Engineer: What is the target, and where does the binder sit?

Analyst: It is an SRPBCC domain-containing protein from Xylaria, possibly just one domain of it. The site spans several strands, neighbouring loops and helical segments.

Engineer: The target sequence is: MVSASATIEIARSPAQVRHVFIDFARFHEWCQGPVKAVQTLAPEGRIDIGDKVKVAFGGGISVTAEITENSPAEFRWRASLPGLLKAEHSFQFEESKVTPGSTTFVNSESFTGFLSLLSSGSHDGSSPGFEKFNQSLKQRAERLEES

The starting design, a 64-residue minibinder with three helices, is: MVALDEIADRIHNAPDRRELRRAVAEFNRAYRRLRDALGPDSLAIRVLGRAAEAYARYRWREGQ

A model of the two together, with the target as the first chain:
């Protein structure tokens, strides 16, 4: 398994941060980093476990992913390149242990697949693209008025 | 918009050597576009760059 992650503190509640994240129709207004857009494919924009999303990257490249988790604490999708690999991308909205009422947001991805990839060892640490995404989410969420 | 998972599906299910080579070539063109957009040091790019070449060689050996 090969993985990468990045974490950021966001001065808003987990529910508020999650609300910004799952509003995929507005992603293009704020999101930065490797993911450029997320398009819901189910009727009425449904995002239940098992539903599909189309994840767009730069260069005109996309992948269809399946939602594998959608809870108050975690949104996760899995992209499968048949015969090559699977990528699980997890977005966690944890209660901050540093600042009560805030969110510890964890953005992580892991790859499994063809045996030679598994033997290359884990690649742990921050990803500049994930950090850029996290910072853009933080800026967007913290600009919303608190009620 | 180029769907990378659809190209991978064509590699996986290629019925003969000609279609396998065609699908791998298309995958490699898509990979290069993605690498140019994301940079060579991203984890996804490092993983994808090794996976397609290794899998194509494995598929060919198995098909003999």
């Amino acid at each position: 398994m090969v993985s990468a992650s990045a974490t950021i503190e966001i001065a808003r509640s987990p529910a508020q941060v999650r609300h910004v994240f799952i509003d995929f129709a507005r992603f293009h207004e704020w999101c930065q980093g490797p993911v450029k857009a997320v398009q819901t494919l189910a009727p009425e924009g449904r995002i239940d476990i098992g539903d599909k999303v189309k994840v767009a990257f730069g260069g005109g490249i996309s992948v269809t992913a399946e939602i594998t988790e959608n809870s108050p604490a975690e949104f996760r999708w899995r992209a499968s390149l048949p015969g090559l690999l699977k990528a699980e991308h997890s977005f966690q909205f944890e209660e901050s242990k540093v600042t009560p009422g805030s969110t510890t947001f964890v953005n992580s991805e892991s790859f499994t697949g063809f045996l030679s990839l598994l033997s290359s060892g884990s690649h742990d640490g921050s990803s500049p693209g994930f950090e850029k995404f996290n910072q853009s989410l933080k800026q967007r969420a913290e600009r919303l008025e608190e009620s | 918009m180029v769907a990378l998972d659809e190209i991978a599906d064509r590699i996986h299910n290629a019925p003969d050597r000609r279609e396998l080579r065609r699908a791998v070539a298309e995958f490699n063109r898509a990979y290069r576009r993605l690498r140019d957009a994301l940079g060579p040091d991203s984890l996804a790019i490092r993983v994808l760059g090794r996976a397609a070449e290794a899998y194509a060689r494995y598929r060919w050996r198995e098909g003999q």

Analyst: All the structures and outcomes here are computer predictions, and none has been confirmed by experiment.

Engineer: What happens with Met1 to Arg and Asp5 to Tyr, at the binder's N-terminal end?

Analyst: The pair is predicted to be very harmful. Originally, Met1 lies against target Gly60, Ile61 and Ser62, while Asp5 touches target Val63 and hydrogen-bonds to the backbone of Thr64. The variant has no reliable placement, so the damage cannot be traced to either edit.

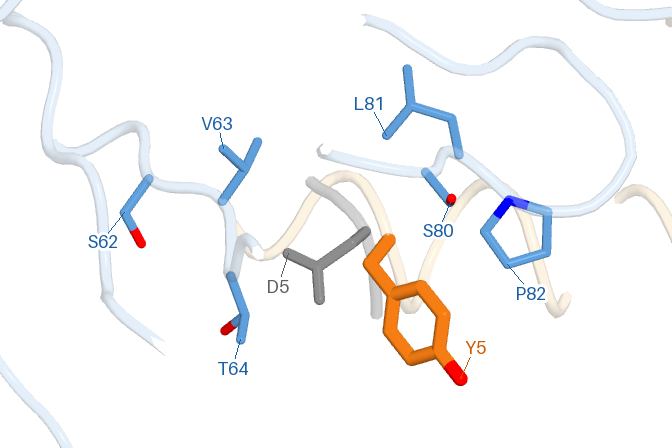
Asp5 to Tyr near target Ser62, Val63 and Thr64, with the old side chain gray, the new one orange and target residues blue. Here and below, any dashes link polar atoms that lie close in one sampled model; the text follows the consensus of the predictions, so the two can differ.

Engineer: And Ala37 to Ile in helix 2, with Tyr58 to Trp in helix 3?

Analyst: This variant is predicted to bind more weakly. Ile37 meets target Gly58 just as alanine does, but Trp58 gives up the tyrosine's contact with target Phe114. Either larger side chain may fit poorly.

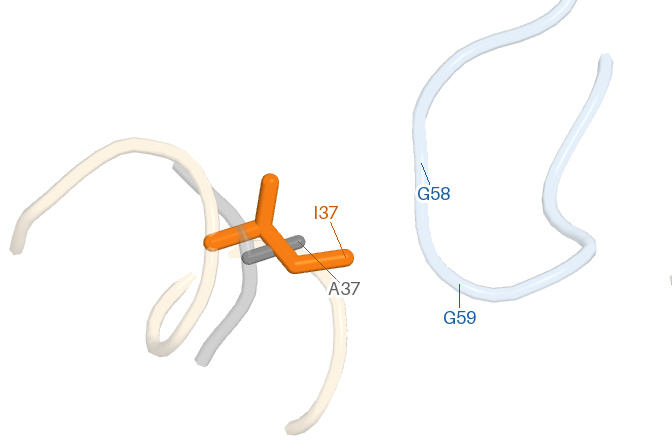
Ala37 to Ile beside target Gly58 and Gly59.

Engineer: What about Ala37 to Val, with Ala52 to Gly and Arg61 to Asn in helix 3?

Analyst: Together they are predicted to be helpful, and this becomes the current lead. Val37 stays against target Gly58, residue 52 still only grazes target Leu84, and residue 61 has no lasting contact either way. Valine may sit snugly on the exposed glycine backbone, but these unchanged contacts don't explain the gain.

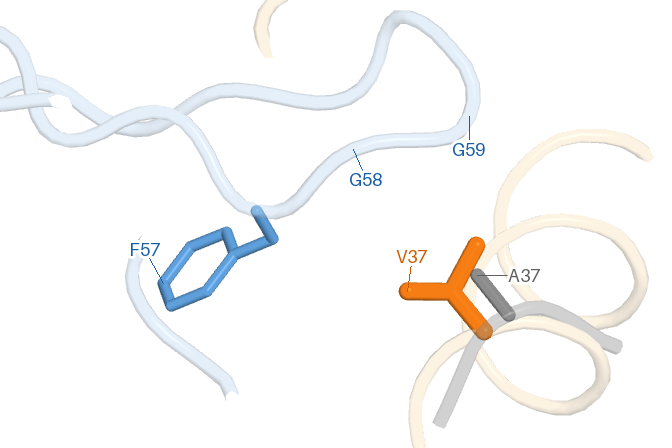
Ala37 to Val with target Phe57, Gly58 and Gly59.

Engineer: On that lead, how do Asp5 to Ala, Ala44 to Met and Ala54 to Gly fare?

Analyst: They are predicted to be severely damaging. Ala5 loses the hydrogen bond to target Thr64, which a methyl group cannot make. In helix 3, residue 44 switches from target Phe111 to Phe57, and Gly54 retains only a faint touch on target Phe114, where alanine meets both Phe114 and Leu115. Any of these could contribute.

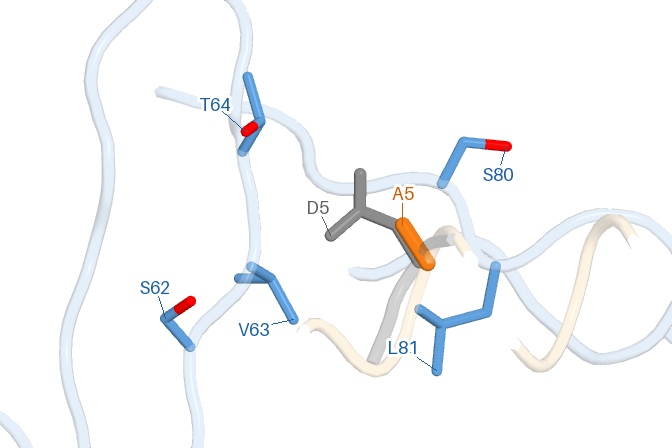
Asp5 to Ala near target Val63, Thr64 and Leu81.

Engineer: Suppose helix 3 takes Leu43 to Tyr, Arg46 to Trp and Tyr55 to Phe.

Analyst: That is predicted to bind far more weakly. Tyr43 keeps most of leucine's contacts and adds backbone hydrogen bonds to target Val2 and Ser3. Trp46 settles against target His123, which arginine only brushes, while Phe55 loses target Phe114. The contacts don't account for so large a drop, though two bulkier rings could strain the fit.

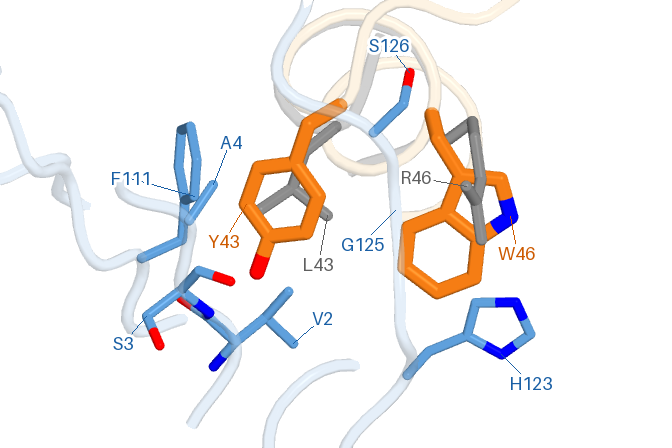
Leu43 to Tyr and Arg46 to Trp near target Val2, Ser3, Phe111 and His123.

Engineer: What of Leu4 to His, Arg50 to His and Gly52 to Glu?

Analyst: The prediction is that they are very harmful. In the current lead, Leu4 in helix 1 touches target Leu81 and pairs its backbone with target Ser62; the other two residues hardly reach the target. No dependable arrangement emerges for the variant. Putting polar groups near target Leu81 and Leu84 is one possible cause.

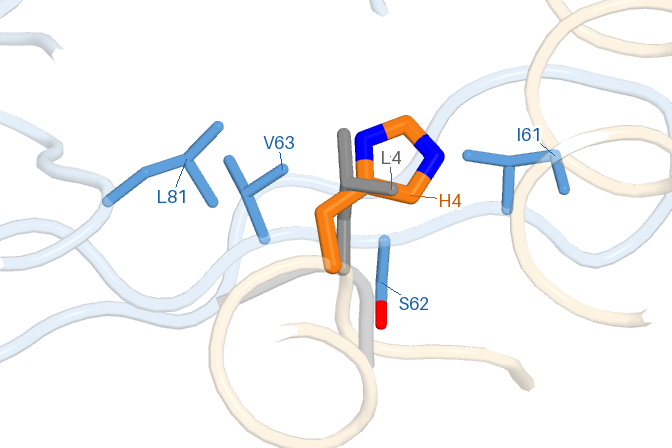
Leu4 to His with target Ile61, Ser62 and Leu81.

Engineer: And Leu48 to Phe alone, in helix 3?

Analyst: This edit is predicted to be highly damaging. Leucine just skims target Leu81 and Leu85, whereas phenylalanine presses on Leu81. Closer contact need not mean a better fit: the rigid ring may crowd the interface or the binder's own core.

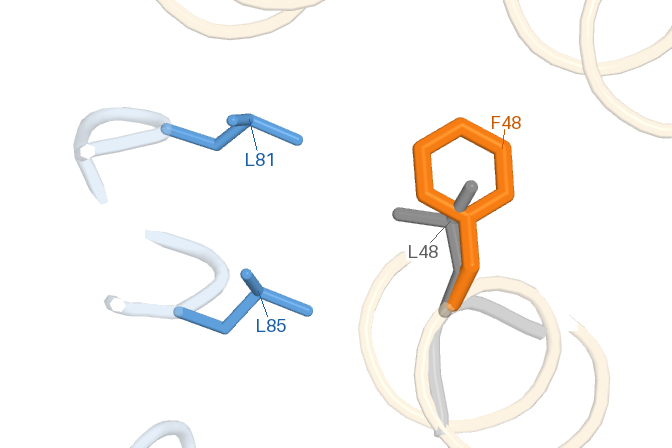
Leu48 to Phe beside target Leu81 and Leu85.

Engineer: How about Tyr55 to Gln?

Analyst: It is predicted to be harmless, with no real gain, so the current lead stays. Gln55 still lies on target Gly83 and Leu84, though both it and binder Tyr58 lose target Phe114. Binder Ala8 and Ala51 pick up target Leu84, perhaps compensating. The ring at 55 appears dispensable.

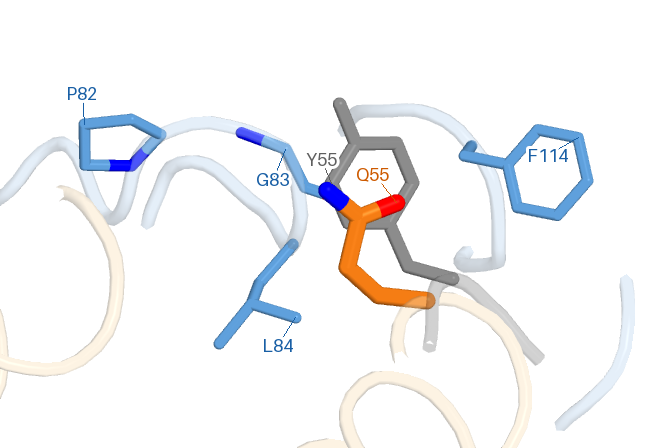
Tyr55 to Gln near target Gly83, Leu84 and Phe114.

Engineer: What follows from Leu48 to Asn with Tyr55 to Lys?

Analyst: Weaker binding is predicted. Neither new residue holds a contact, so the light touch on target Leu81 and Leu85 goes, as does tyrosine's hold on target Gly83, Leu84 and Phe114. The binder shifts, and its Leu43 leaves target Val2, Ser3 and Ala4. A polar amide and a charge together probably suit this greasy patch poorly.

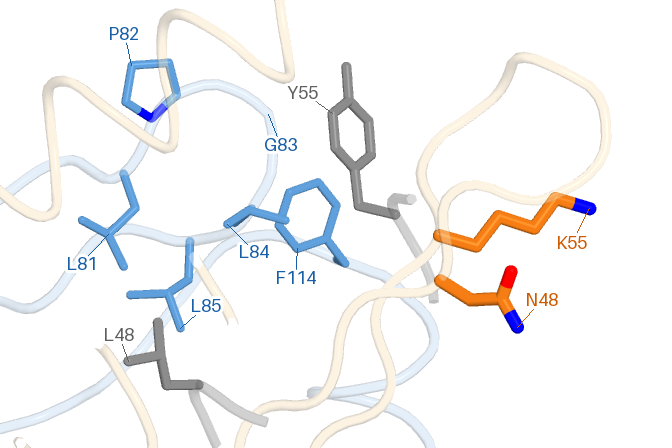
Tyr55 to Lys and Leu48 to Asn near target Leu81, Leu84, Leu85 and Phe114.

Engineer: What does Leu38 to Phe do, in helix 2?

Analyst: The variant is predicted to bind more tightly and becomes the current lead. Phe38 keeps leucine's contact with target Pro34 and also reaches target Phe57. Binder Val37 gains target Pro34 as well. Aromatic rings pack well against proline and each other, which plausibly explains the improvement.

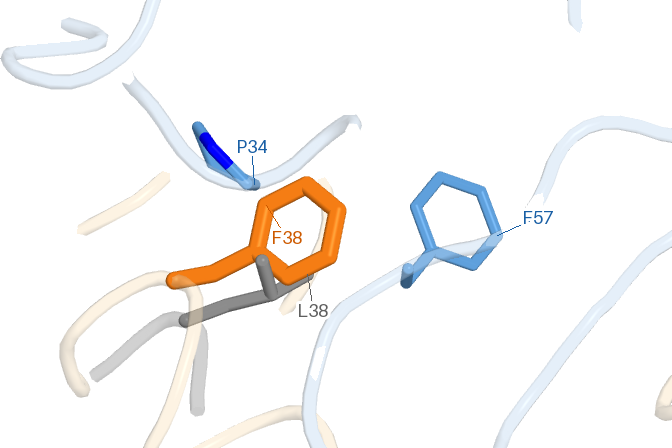
Leu38 to Phe with target Pro34 and Phe57.

Engineer: Then take Ala30 to Tyr, Asp41 to Ala and Ala54 to Glu.

Analyst: The combination is predicted to be very harmful. Tyr30 in helix 2 leans more fully on target Ile61, while binder Val2 loses that residue. Loop residue 41 drops its slight contact with target Ser126, and Glu54 scarcely meets target Phe114, where alanine rests. A charge beside that ring may be costly, though it isn't isolated here.

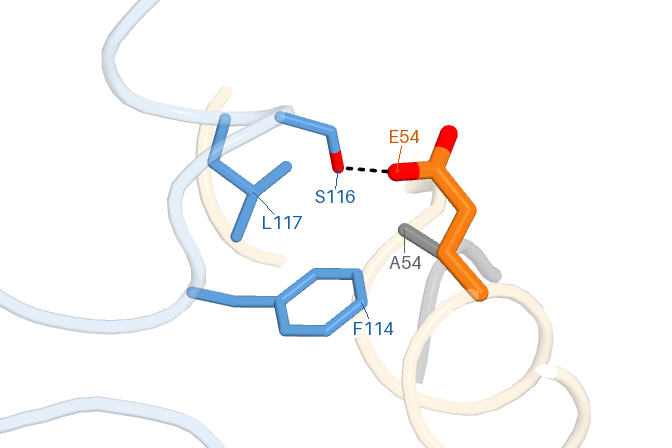
Ala54 to Glu near target Phe114, Ser116 and Leu117.

Engineer: And Ser42 to Asp, in the loop before helix 3, with Gly63 to Leu near the C-terminus?

Analyst: These are predicted to be advantageous, and the current lead now includes both. Serine only grazes target Ser126 and Ser127, but Asp42 rests against Ser127 and hydrogen-bonds to it. Binder residue 63 stays off the target. A carboxylate is a good acceptor, so Asp42 is the likelier contributor, though the edits come together.

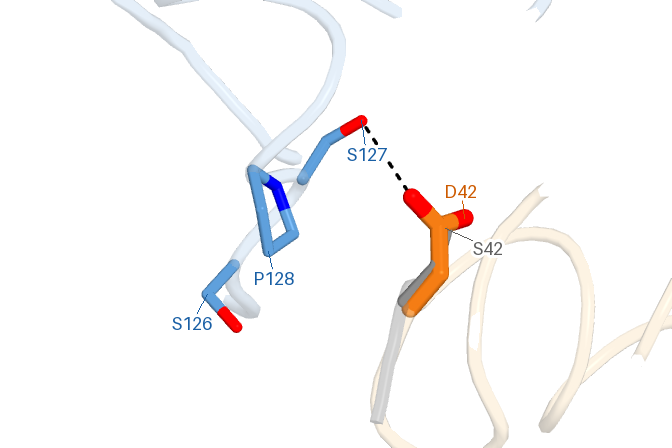
Ser42 to Asp beside target Ser126, Ser127 and Pro128.

Engineer: What about Arg50 to Phe and Ala51 to Val, in helix 3?

Analyst: Both together are predicted to be tolerated, leaving the current lead in place. Residue 50 touches target Leu115 before and after, and residue 51 keeps target Leu84 and Leu115. The extra hydrophobic bulk finds no new partners.

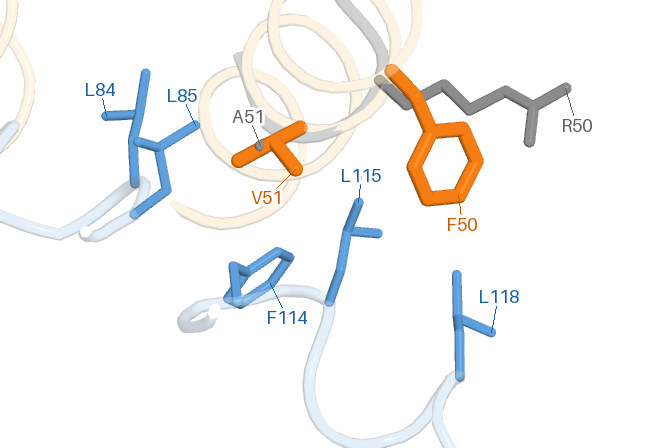
Ala51 to Val and Arg50 to Phe near target Leu84 and Leu115.

Engineer: And if Arg50 to Phe comes with Ala30 to Arg and Tyr55 to Glu?

Analyst: That set is predicted to be harmful. Phe50 moves from target Leu115 to Ser116. Glu55 keeps target Gly83 and Leu84, but both it and binder Ala54 lose target Phe114. Arg30 presses on target Ile61, and binder Val2 again loses that contact. Since Phe50 is tolerated alongside Val51, the new charges near hydrophobic residues are more suspect.

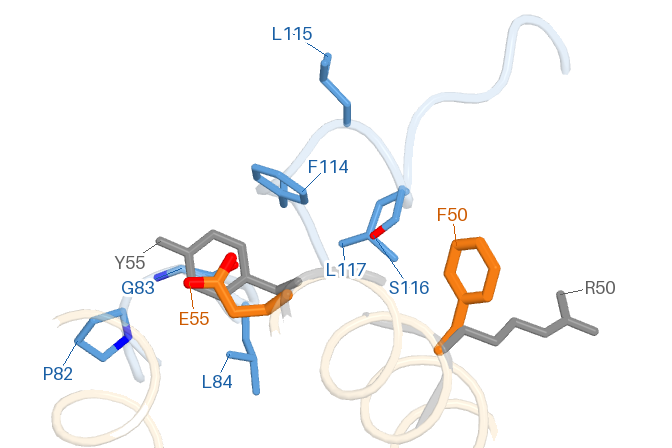
Tyr55 to Glu and Arg50 to Phe near target Leu84, Phe114, Leu115 and Ser116.

Engineer: How does Leu43 to His fare?

Analyst: It is predicted to be harmless but no better, so leucine stays. His43 gives up packing against target Val2, Ser3 and Phe111 and gains hydrogen bonds to the backbone of target Ser3 and His123. It keeps target Ala4, Gly125 and the backbone bond to Ser126. Polar bonds seem to offset the lost packing.

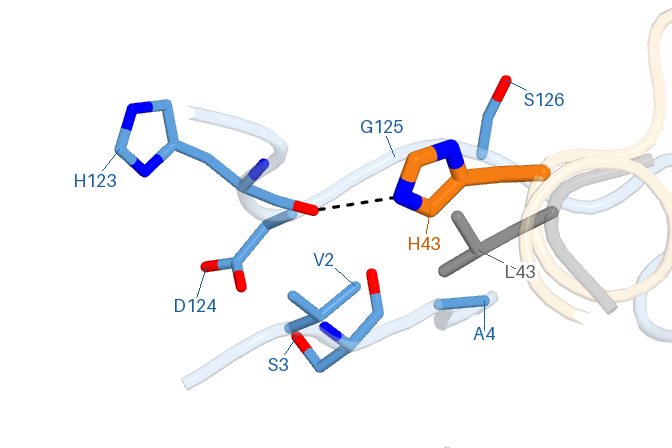
Leu43 to His with target Ser3, Ala4, His123 and Ser126.

Engineer: What about Leu4 to Tyr, Leu43 to Ala and Arg46 to Glu?

Analyst: Much weaker binding is predicted. Ala43 keeps target Gly125 and Ser126 but no longer reaches Val2, Ser3, Ala4 or Phe111. Tyr4 adds target Ile61, while binder Asp5 loses its bond to target Thr64. Residue 46 has no stable contact either way. Shrinking residue 43 plausibly leaves a gap, though the other edits may share the cost.

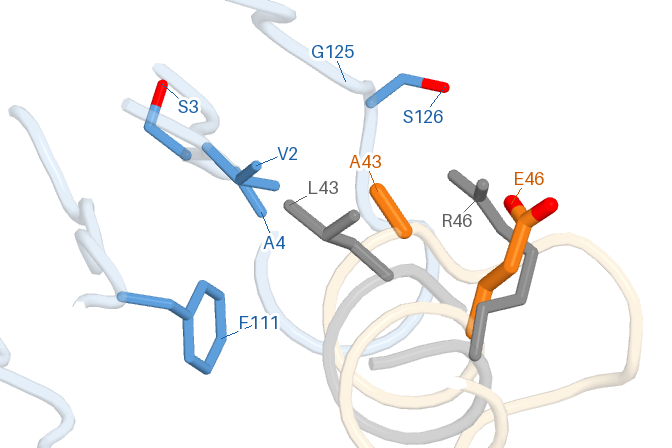
Leu43 to Ala and Arg46 to Glu near target Val2, Ser3, Ala4 and Phe111.

Engineer: Which design comes out best overall?

Analyst: The one carrying Ala37 to Val, Leu38 to Phe, Ser42 to Asp, Ala52 to Gly, Arg61 to Asn and Gly63 to Leu. It is predicted to bind far more tightly than the start, with a confidently modelled interface.

Its sequence is: MVALDEIADRIHNAPDRRELRRAVAEFNRAYRRLRDVFGPDDLAIRVLGRAGEAYARYRWNELQ

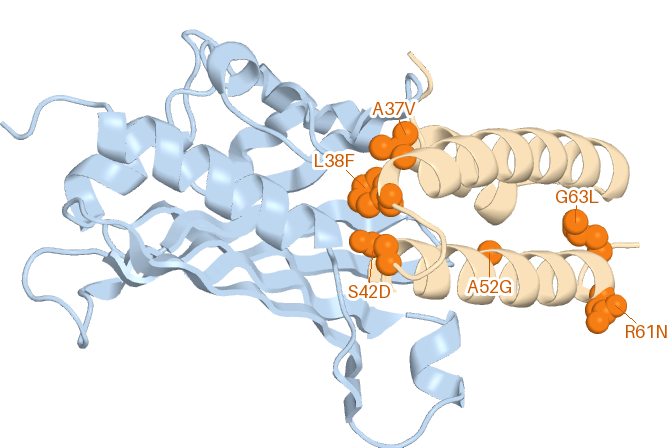
The whole final complex, with the target pale blue, the binder pale orange and side chains that differ from the start as orange spheres.

Engineer: So what does this target want from a binder?

Analyst: The predictions favor hydrophobic packing held by a few hydrogen bonds. Binder Val2 and Leu4 pair their backbones with the target's Gly60 to Ser62 stretch, and Asp5 bonds to target Thr64. Helix 2 does well with an aromatic at 38 against target Pro34 and Phe57, next to a compact valine at 37. An acceptor at binder 42 appears to suit target Ser127.

In helix 3, they favor leucine or histidine at 43 by the target's N-terminal strand, leucine at 48, alanine at 44 and 54 against target Phe111 and Phe114, and tyrosine or glutamine at 55 over target Gly83 and Leu84.

The clearest thing to avoid is phenylalanine at binder 48. On the less certain evidence of combined edits, the predictions also argue against replacing Leu4 or Asp5, putting alanine or tyrosine at 43, enlarging 30, and placing charges at 54 or 55.